A phenylalanine on a helix near the N-terminus marked this site, with a group of hydrophobic strands close by. The target was a bacterial Peptidase S24/S26A/S26B/S26C domain-containing protein, and the binder was a nanobody, numbered sequentially along its chain. Every structure and outcome here came from computation, with no affinity measured.

Target sequence: MRVNYSYFIKNIINNKDITVFSDENTTSMNPFIVGKVKLIVSNCRMSDLKIGDICVIIFDTGELVCHRIIFCSENQIVTKGDNGLHYDWATYKKDLVGKVKKIFYDSYYLDMENSRNCLLNIIMVVLSKLKITKKQYINLYQKIKNNIIFFLQKIITKLYKKSLIN

Starting nanobody: QVQLQESGGGLVQAGGSLRLSCAAAGRITDTYVFGWFRQAPGKEREFVGTMNLESGSTYYADSVKGRFIISRDNAKNTVYLQMNSLKPEDTAVYYCAATNGLLRLRRNKVYWGQGTQVTVSS

Computed backbone of the complex, before any changes:
Amino acid sequence: MRVNYSYFIKNIINNKDITVFSDENTTSMNPFIVGKVKLIVSNCRMSDLKIGDICVIIFDTGELVCHRIIFCSENQIVTKGDNGLHYDWATYKKDLVGKVKKIFYDSYYLDMENSRNCLLNIIMVVLSKLKITKKQYINLYQKIKNNIIFFLQKIITKLYKKSLIN
Amino acid sequence: QVQLQESGGGLVQAGGSLRLSCAAAGRITDTYVFGWFRQAPGKEREFVGTMNLESGSTYYADSVKGRFIISRDNAKNTVYLQMNSLKPEDTAVYYCAATNGLLRLRRNKVYWGQGTQVTVSS
Repeated sequence: MRVNYSYFIKNIINNKDITVFSDENTTSMNPFIVGKVKLIVSNCRMSDLKIGDICVIIFDTGELVCHRIIFCSENQIVTKGDNGLHYDWATYKKDLVGKVKKIFYDSYYLDMENSRNCLLNIIMVVLSKLKITKKQYINLYQKIKNNIIFFLQKIITKLYKKSLIN
Repeated sequence: QVQLQESGGGLVQAGGSLRLSCAAAGRITDTYVFGWFRQAPGKEREFVGTMNLESGSTYYADSVKGRFIISRDNAKNTVYLQMNSLKPEDTAVYYCAATNGLLRLRRNKVYWGQGTQVTVSS
């Protein structure tokens, strides 16, 4: 039975930015998000979301997941981890925690609303979608292709504008 | 860890009032959000209301709004549910729940009490 966790989330958000933490075991957004980060997440309407944005959502398992939007419409979004091979299930307003506006590392952060970073988000959508497979088994060609895409994702990640923490 | 203990349930006539208590023990901080849920026989557990300890913000299900009030004791780790104008439809086992508002990716832990029975006679 799914716990009514969304009612707790609603009270936690309370029309303000919230903090969500990751750890080194969270790899679904590799290589874009690697290791421990602090995510600043804002409450938003579904209409405020665009392709390439990063959001926090609640999966059917009750887990909080940070993934990239690859499709959006008025009443639903589809997300995918940058490291994943499959689309996530469609997400509706009740399962959306919010949009990631800042990603904090130890000495710097990424402002996800910065125009350069927004453009790079679109490139990451393209790269992420190239990893998608409908097969249960990945052949050697697909493994080589995915390694090349992962390398390109690392290059694009290095191009994001970093802001210093003081 | 966190342990929750509900009390204050009982039998009451329609139109009456009861106050439920949820005493929390363990590592509780003001970052926690408390919730009240209820489960009638043969039904799924349903939301009643929540309170954010830090902000004091509360939210209620439409079915109880205006009749139920969540409060806390500033000196104790205790949250209350004041239930007024009770109806037979309010008959259920009432559960206290709590979670830390400092969220993590993956499953965040929700602590549950064992429940307290509220019976509203017509």

Each design was compared with the parent sequence, meaning the best one up to that point.

The first design carried R106E in CDR3, where the binder's arginine had hydrogen-bonded to the backbones of target Asn25 and Leu64. In comparison to the parent sequence, it showed no real change in predicted affinity and was not kept. Glutamate lost the Asn25 bond but retained the main-chain link to Leu64, suggesting that the arginine side chain contributed little.

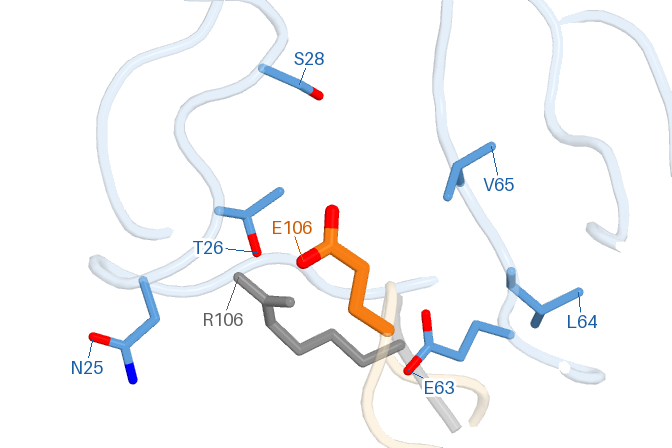
R106E near target Asn25 and Leu64, with the old side chain gray, the new one orange and target residues blue. Each close-up shows one of several predicted models, with close polar atoms joined by dashes; the discussion ignores those that don't recur across predictions.

L103A, L105F and R107Q came next in CDR3. Binder Leu103 had packed against target Ile12, Val20 and Leu64, and Leu105 against Val20, Ser22, Leu39 and Leu64 to Cys66, while Arg107 had no stable partner. Through these mutations, predicted affinity fell sharply, and no reliable complex emerged. Shrinking one leucine while enlarging the other may have spoiled the hydrophobic fit.

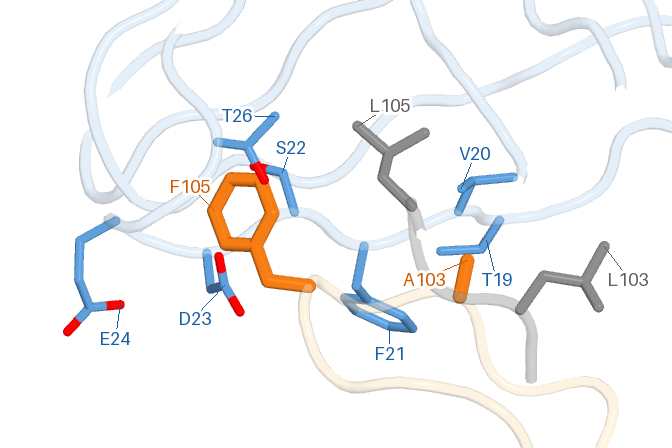
L105F and L103A, overlaid on the earlier pose, near target Val20, Phe21 and Ser22.

N52S, L103H and V110L changed a CDR2 asparagine that grazed target Asn11 and Ile12, the same Leu103, and a CDR3 valine resting on target Tyr5 and Phe8. With these, predicted binding weakened. His103 hydrogen-bonded to the target's Thr19 backbone but lost leucine's packing, plausibly a poor trade on a nonpolar surface. Leu110 exchanged Tyr5 for Val3, and Ser52 made no lasting contact.

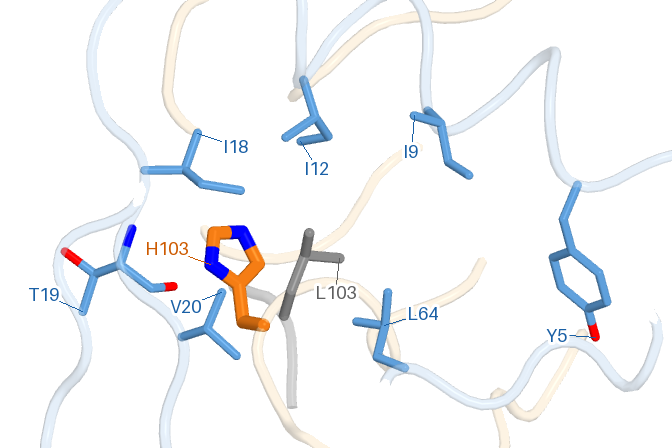
L103H near target Ile12, Thr19, Val20 and Leu64.

T50R in CDR2 replaced a threonine that packed on and hydrogen-bonded to target Asn11, while L103S and R106K revisited CDR3 positions touching target Leu64. For this combination, predicted binding was far lower. The binder could not be placed with confidence, leaving the cause unclear, although serine would offer little of leucine's hydrophobic surface.

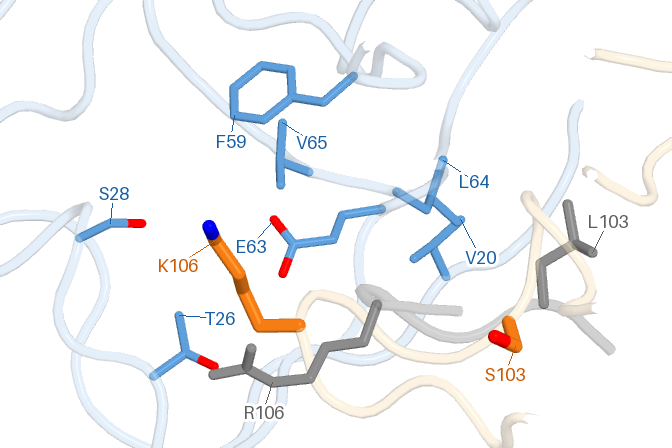
L103S and R106K near target Val20, Thr26 and Leu64.

G35L added a side chain in CDR1, where glycine had only brushed target Phe8. Compared with the parent sequence, this binder showed a predicted loss of affinity. Leu35 reached Phe8 and Ile12, but binder Val33 lost its packing on Phe8 and Asn11, and Phe37 lost Asn4. The added bulk seemed to displace existing contacts.

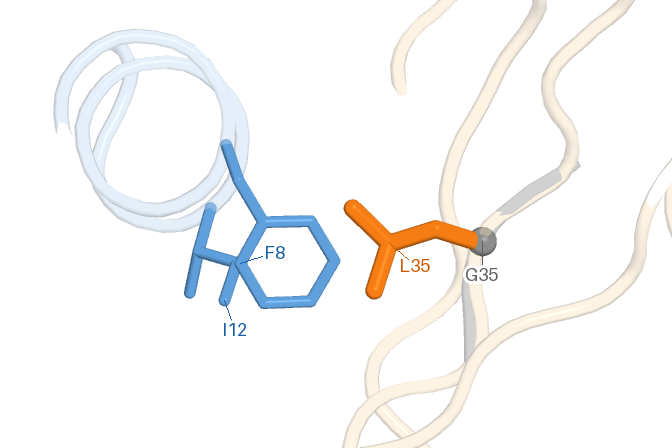
G35L beside target Phe8 and Ile12.

S57N, R104I and R107K altered a CDR2 serine hydrogen-bonded to target Asn11, an arginine skimming target Val20, Phe21 and Leu64, and the unengaged Arg107. Through these changes, modelled affinity dropped steeply. No dependable pose was found, so the contacts offered no explanation.

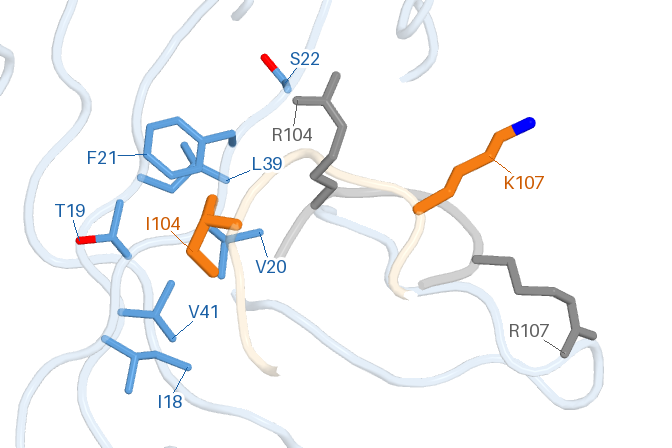
R104I and R107K, overlaid on the earlier pose, near target Val20, Phe21 and Ser22.

N52D, R106G and V110I returned to the binder positions facing target Asn11 and Ile12, Asn25 and Leu64, and Tyr5 and Phe8, respectively. With them, predicted binding improved, and this became the parent sequence. Asp52 had no stable partner, Gly106 kept the backbone bond to Leu64, and Ile110 still covered both aromatic rings. Glycine's flexibility or isoleucine's larger surface may have helped, but neither was isolated.

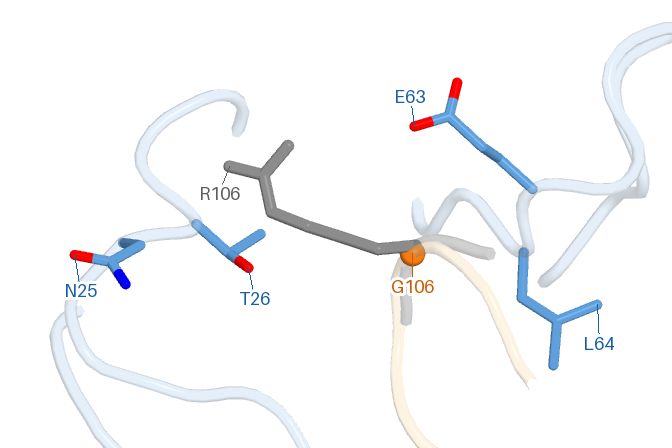
R106G near target Asn25, Thr26 and Leu64.

G106L then put a side chain on the glycine whose backbone bonded to target Leu64. For this mutation, predicted binding was much lower. Leucine kept that bond and packed on target Thr26 and Glu63, while binder Arg107 traded a hydrogen bond to the Thr61 backbone for a salt bridge with Asp23. In this pose, bulk at 106 apparently disturbed the neighbouring loop.

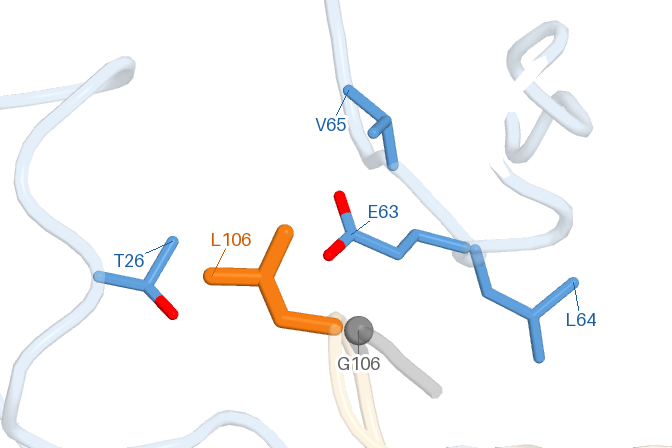
G106L near target Thr26, Glu63 and Leu64.

T50F, Y59Q and G106F changed the same glycine and the CDR2 residues that packed on and grazed target Asn11, respectively. Against the parent sequence, the design showed a large predicted loss of affinity. Phe50 and Gln59 made much the same contacts as before. Phe106 packed on target Thr26, Glu63 and Val65, and binder Arg107 again lost Thr61, consistent with the disturbance seen with leucine.

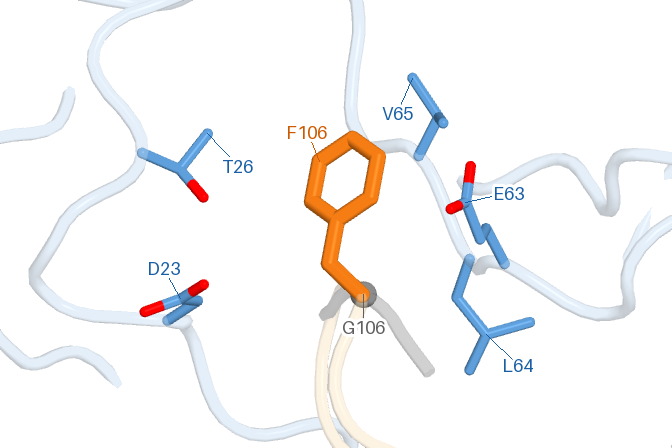
G106F near target Thr26, Glu63 and Val65.

T50K, L105I and N108T modified binder residues lying on target Asn11, the pocket around Leu39 and Cys66, and Tyr5, respectively. Through these mutations, predicted affinity fell. The pose shifted, with Lys50 moving to target Ile12 and Thr108 to Leu64. Ile105 still occupied the pocket, so the loss may have reflected the wider rearrangement, which also broke binder Arg107's bond to Thr61.

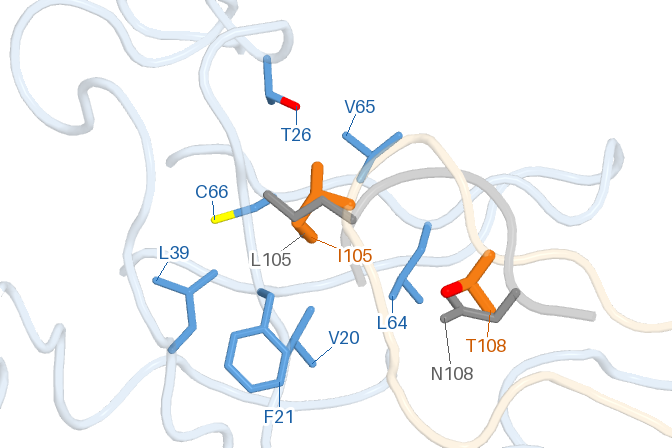
L105I and N108T near target Val20, Leu39, Leu64 and Cys66.

L105E alone replaced the leucine that filled this pocket and made a backbone hydrogen bond with target Phe21. With it, predicted binding weakened greatly. Glutamate lost those contacts and merely skimmed target Glu63. The likely reason was the cost of stripping water from a carboxylate to bury it among nonpolar side chains.

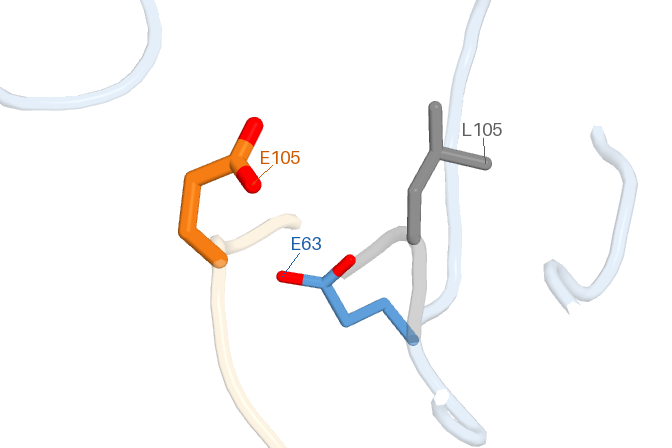
L105E near target Glu63.

T50N, Y59V and G106I again changed the CDR2 residues beside target Asn11 and the glycine bonded to Leu64. For this set, predicted binding was far lower, and the complex was uncertain. Bulk at 106 was a plausible contributor, though the CDR2 mutations could also have mattered.

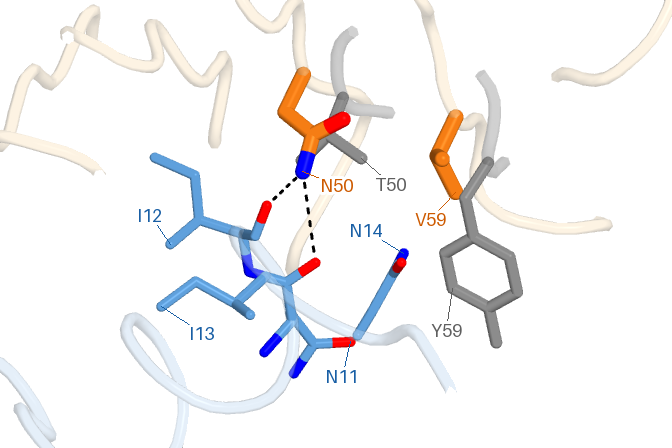
T50N and Y59V near target Asn11, Ile12 and Asn14.

F34N, A97Y and I110A replaced a CDR1 residue with no stable contact, an alanine against target Phe8, and the isoleucine on Tyr5 and Phe8. Relative to the parent sequence, this binder lost predicted affinity. Tyr97 packed on Phe8, but Ala110 reached only Tyr5 and Asn34 remained unengaged. The pose moved, separating binder Val33 from Ile12 and Leu103 from Leu64, which may have outweighed the added ring.

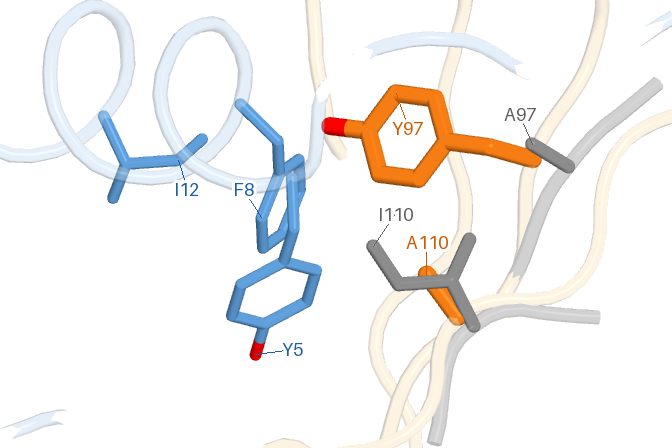
I110A and A97Y near target Tyr5, Phe8 and Ile12.

T50Y, L105K and N108Q changed the binder's contacts with target Asn11, the hydrophobic pocket and Tyr5. Through these mutations, predicted affinity fell heavily, leaving no trustworthy pose. A charged residue at 105 was a likely liability, as glutamate had been, though lysine was not tested alone.

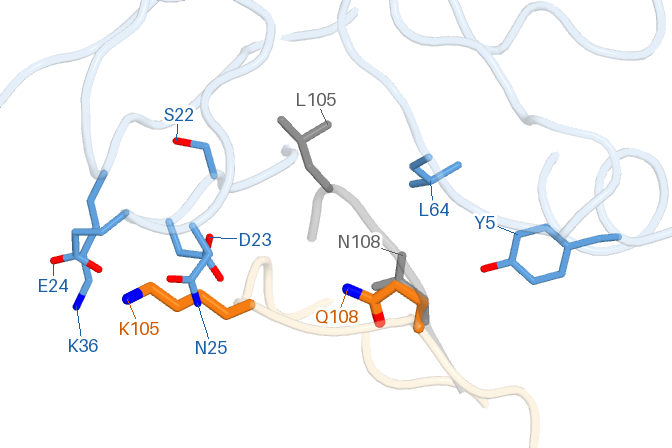
L105K and N108Q, overlaid on the earlier pose, near target Tyr5, Ser22 and Leu64.

F34Y, G101V and R104Q altered loosely engaged positions. Binder Phe34 had no stable partner, Gly101 brushed target Thr19, and Arg104 grazed Val20, Phe21 and Leu64. With these, predicted binding improved, giving a new parent sequence in a shifted pose. Val101 packed on target Val20, Phe21 and Leu64 and bonded to the Phe21 backbone. Gln104 hydrogen-bonded to Thr27, Ser28 and the Leu64 backbone, while Tyr34 just reached Phe8 and binder Leu105 left Val20. CDR3 appeared to match both the nonpolar strands and the polar loop better, though credit belonged to the set.

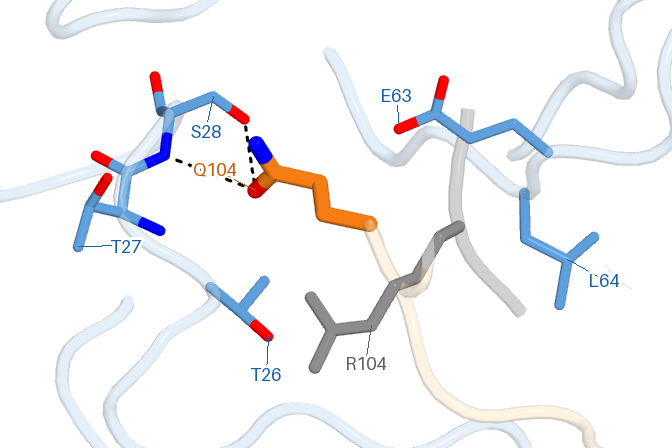
R104Q near target Thr26, Thr27, Ser28 and Leu64.

T99I changed a CDR3 threonine lying on target Tyr5 and Phe8. For this mutation, predicted binding was higher, and it was carried forward. Isoleucine kept both contacts and added target Ile9. Exchanging a hydroxyl for more hydrocarbon, with the same beta branching, probably suited this nonpolar helix face.

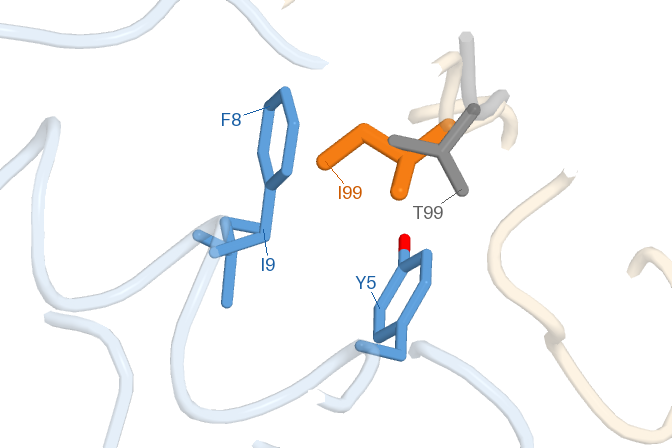
T99I against target Tyr5, Phe8 and Ile9.

Y34T, G106L and I110S followed. Binder Tyr34 had grazed target Phe8, Gly106 now only brushed Gly62 and Glu63, and Ile110 packed on Asn4 and Phe8. In comparison to the parent sequence, predicted affinity was about unchanged, and the design was not kept. Thr34 still grazed Phe8, Leu106 packed on Glu63, and Ser110 hydrogen-bonded to the Tyr5 backbone. Leucine may have been tolerated because position 106 no longer held the Leu64 bond, or its companions may have compensated.

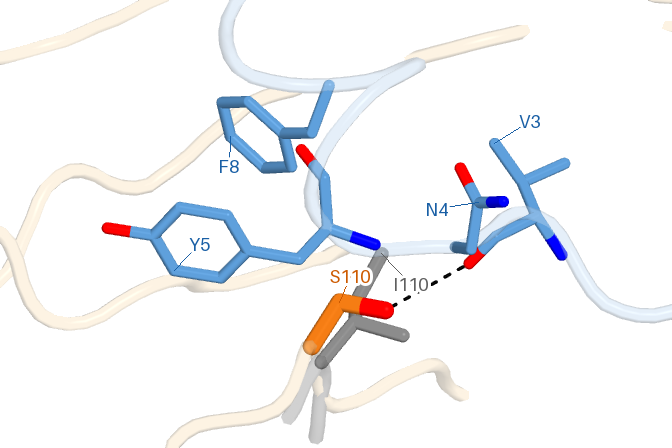
I110S near target Asn4, Tyr5 and Phe8.

V101D, L102Y and L103Q replaced a hydrophobic stretch of CDR3. Val101 had packed on target Val20 and Phe21, Leu102 on Phe21 to Asp23, and Leu103 now filled the pocket around Leu39 and Cys66. Through these mutations, predicted affinity fell sharply. The pose shifted, Asp101 disengaged, Tyr102 kept only Phe21, and Gln103 left the pocket for Ile9 and Val20. Polar side chains probably could not replace the buried hydrocarbon.

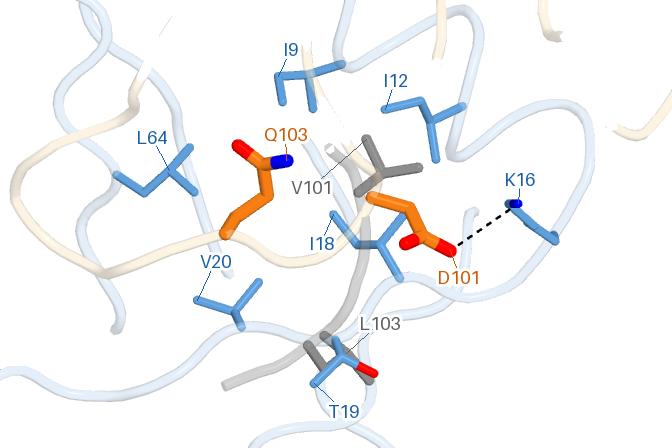
L103Q and V101D near target Ile9, Val20 and Leu64.

The best design combined F34Y, N52D, T99I, G101V, R104Q, R106G and V110I. It had a confidently modelled interface and was predicted to bind far better than the starting nanobody.

Final sequence: QVQLQESGGGLVQAGGSLRLSCAAAGRITDTYVYGWFRQAPGKEREFVGTMDLESGSTYYADSVKGRFIISRDNAKNTVYLQMNSLKPEDTAVYYCAAINVLLQLGRNKIYWGQGTQVTVSS

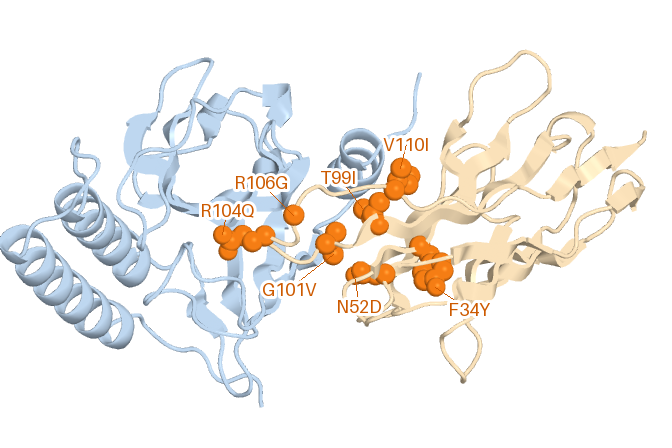
The final complex, with the target pale blue, the binder pale orange and side chains that differ from the start as orange spheres.

The predictions favored a binder that covered both the helix and the strands with hydrophobic side chains. On the helix, target Tyr5, Phe8 and Ile9 suited isoleucine at binder position 99, with Val33, Phe37, Thr50 and Ile110 also surrounding Phe8. On the strands, they favored a leucine in the pocket formed by target Val20, Leu39 and Leu64 to Cys66, supplied first by position 105 and finally by 103. Binder Val101 and Leu102 covered target Phe21, and backbone hydrogen bonds to Phe21 and Leu64 held CDR3 alongside.

Polar side chains fitted at the rim, with binder Gln104 bonding to target Thr27 and Ser28, and Glu54 pairing with Lys38. The predictions disfavored charged or polar replacements for the pocket leucine, leucine at 35, and bulk at 106 while that residue's backbone was bonded to Leu64. Extra contacts were of little use when they displaced existing ones.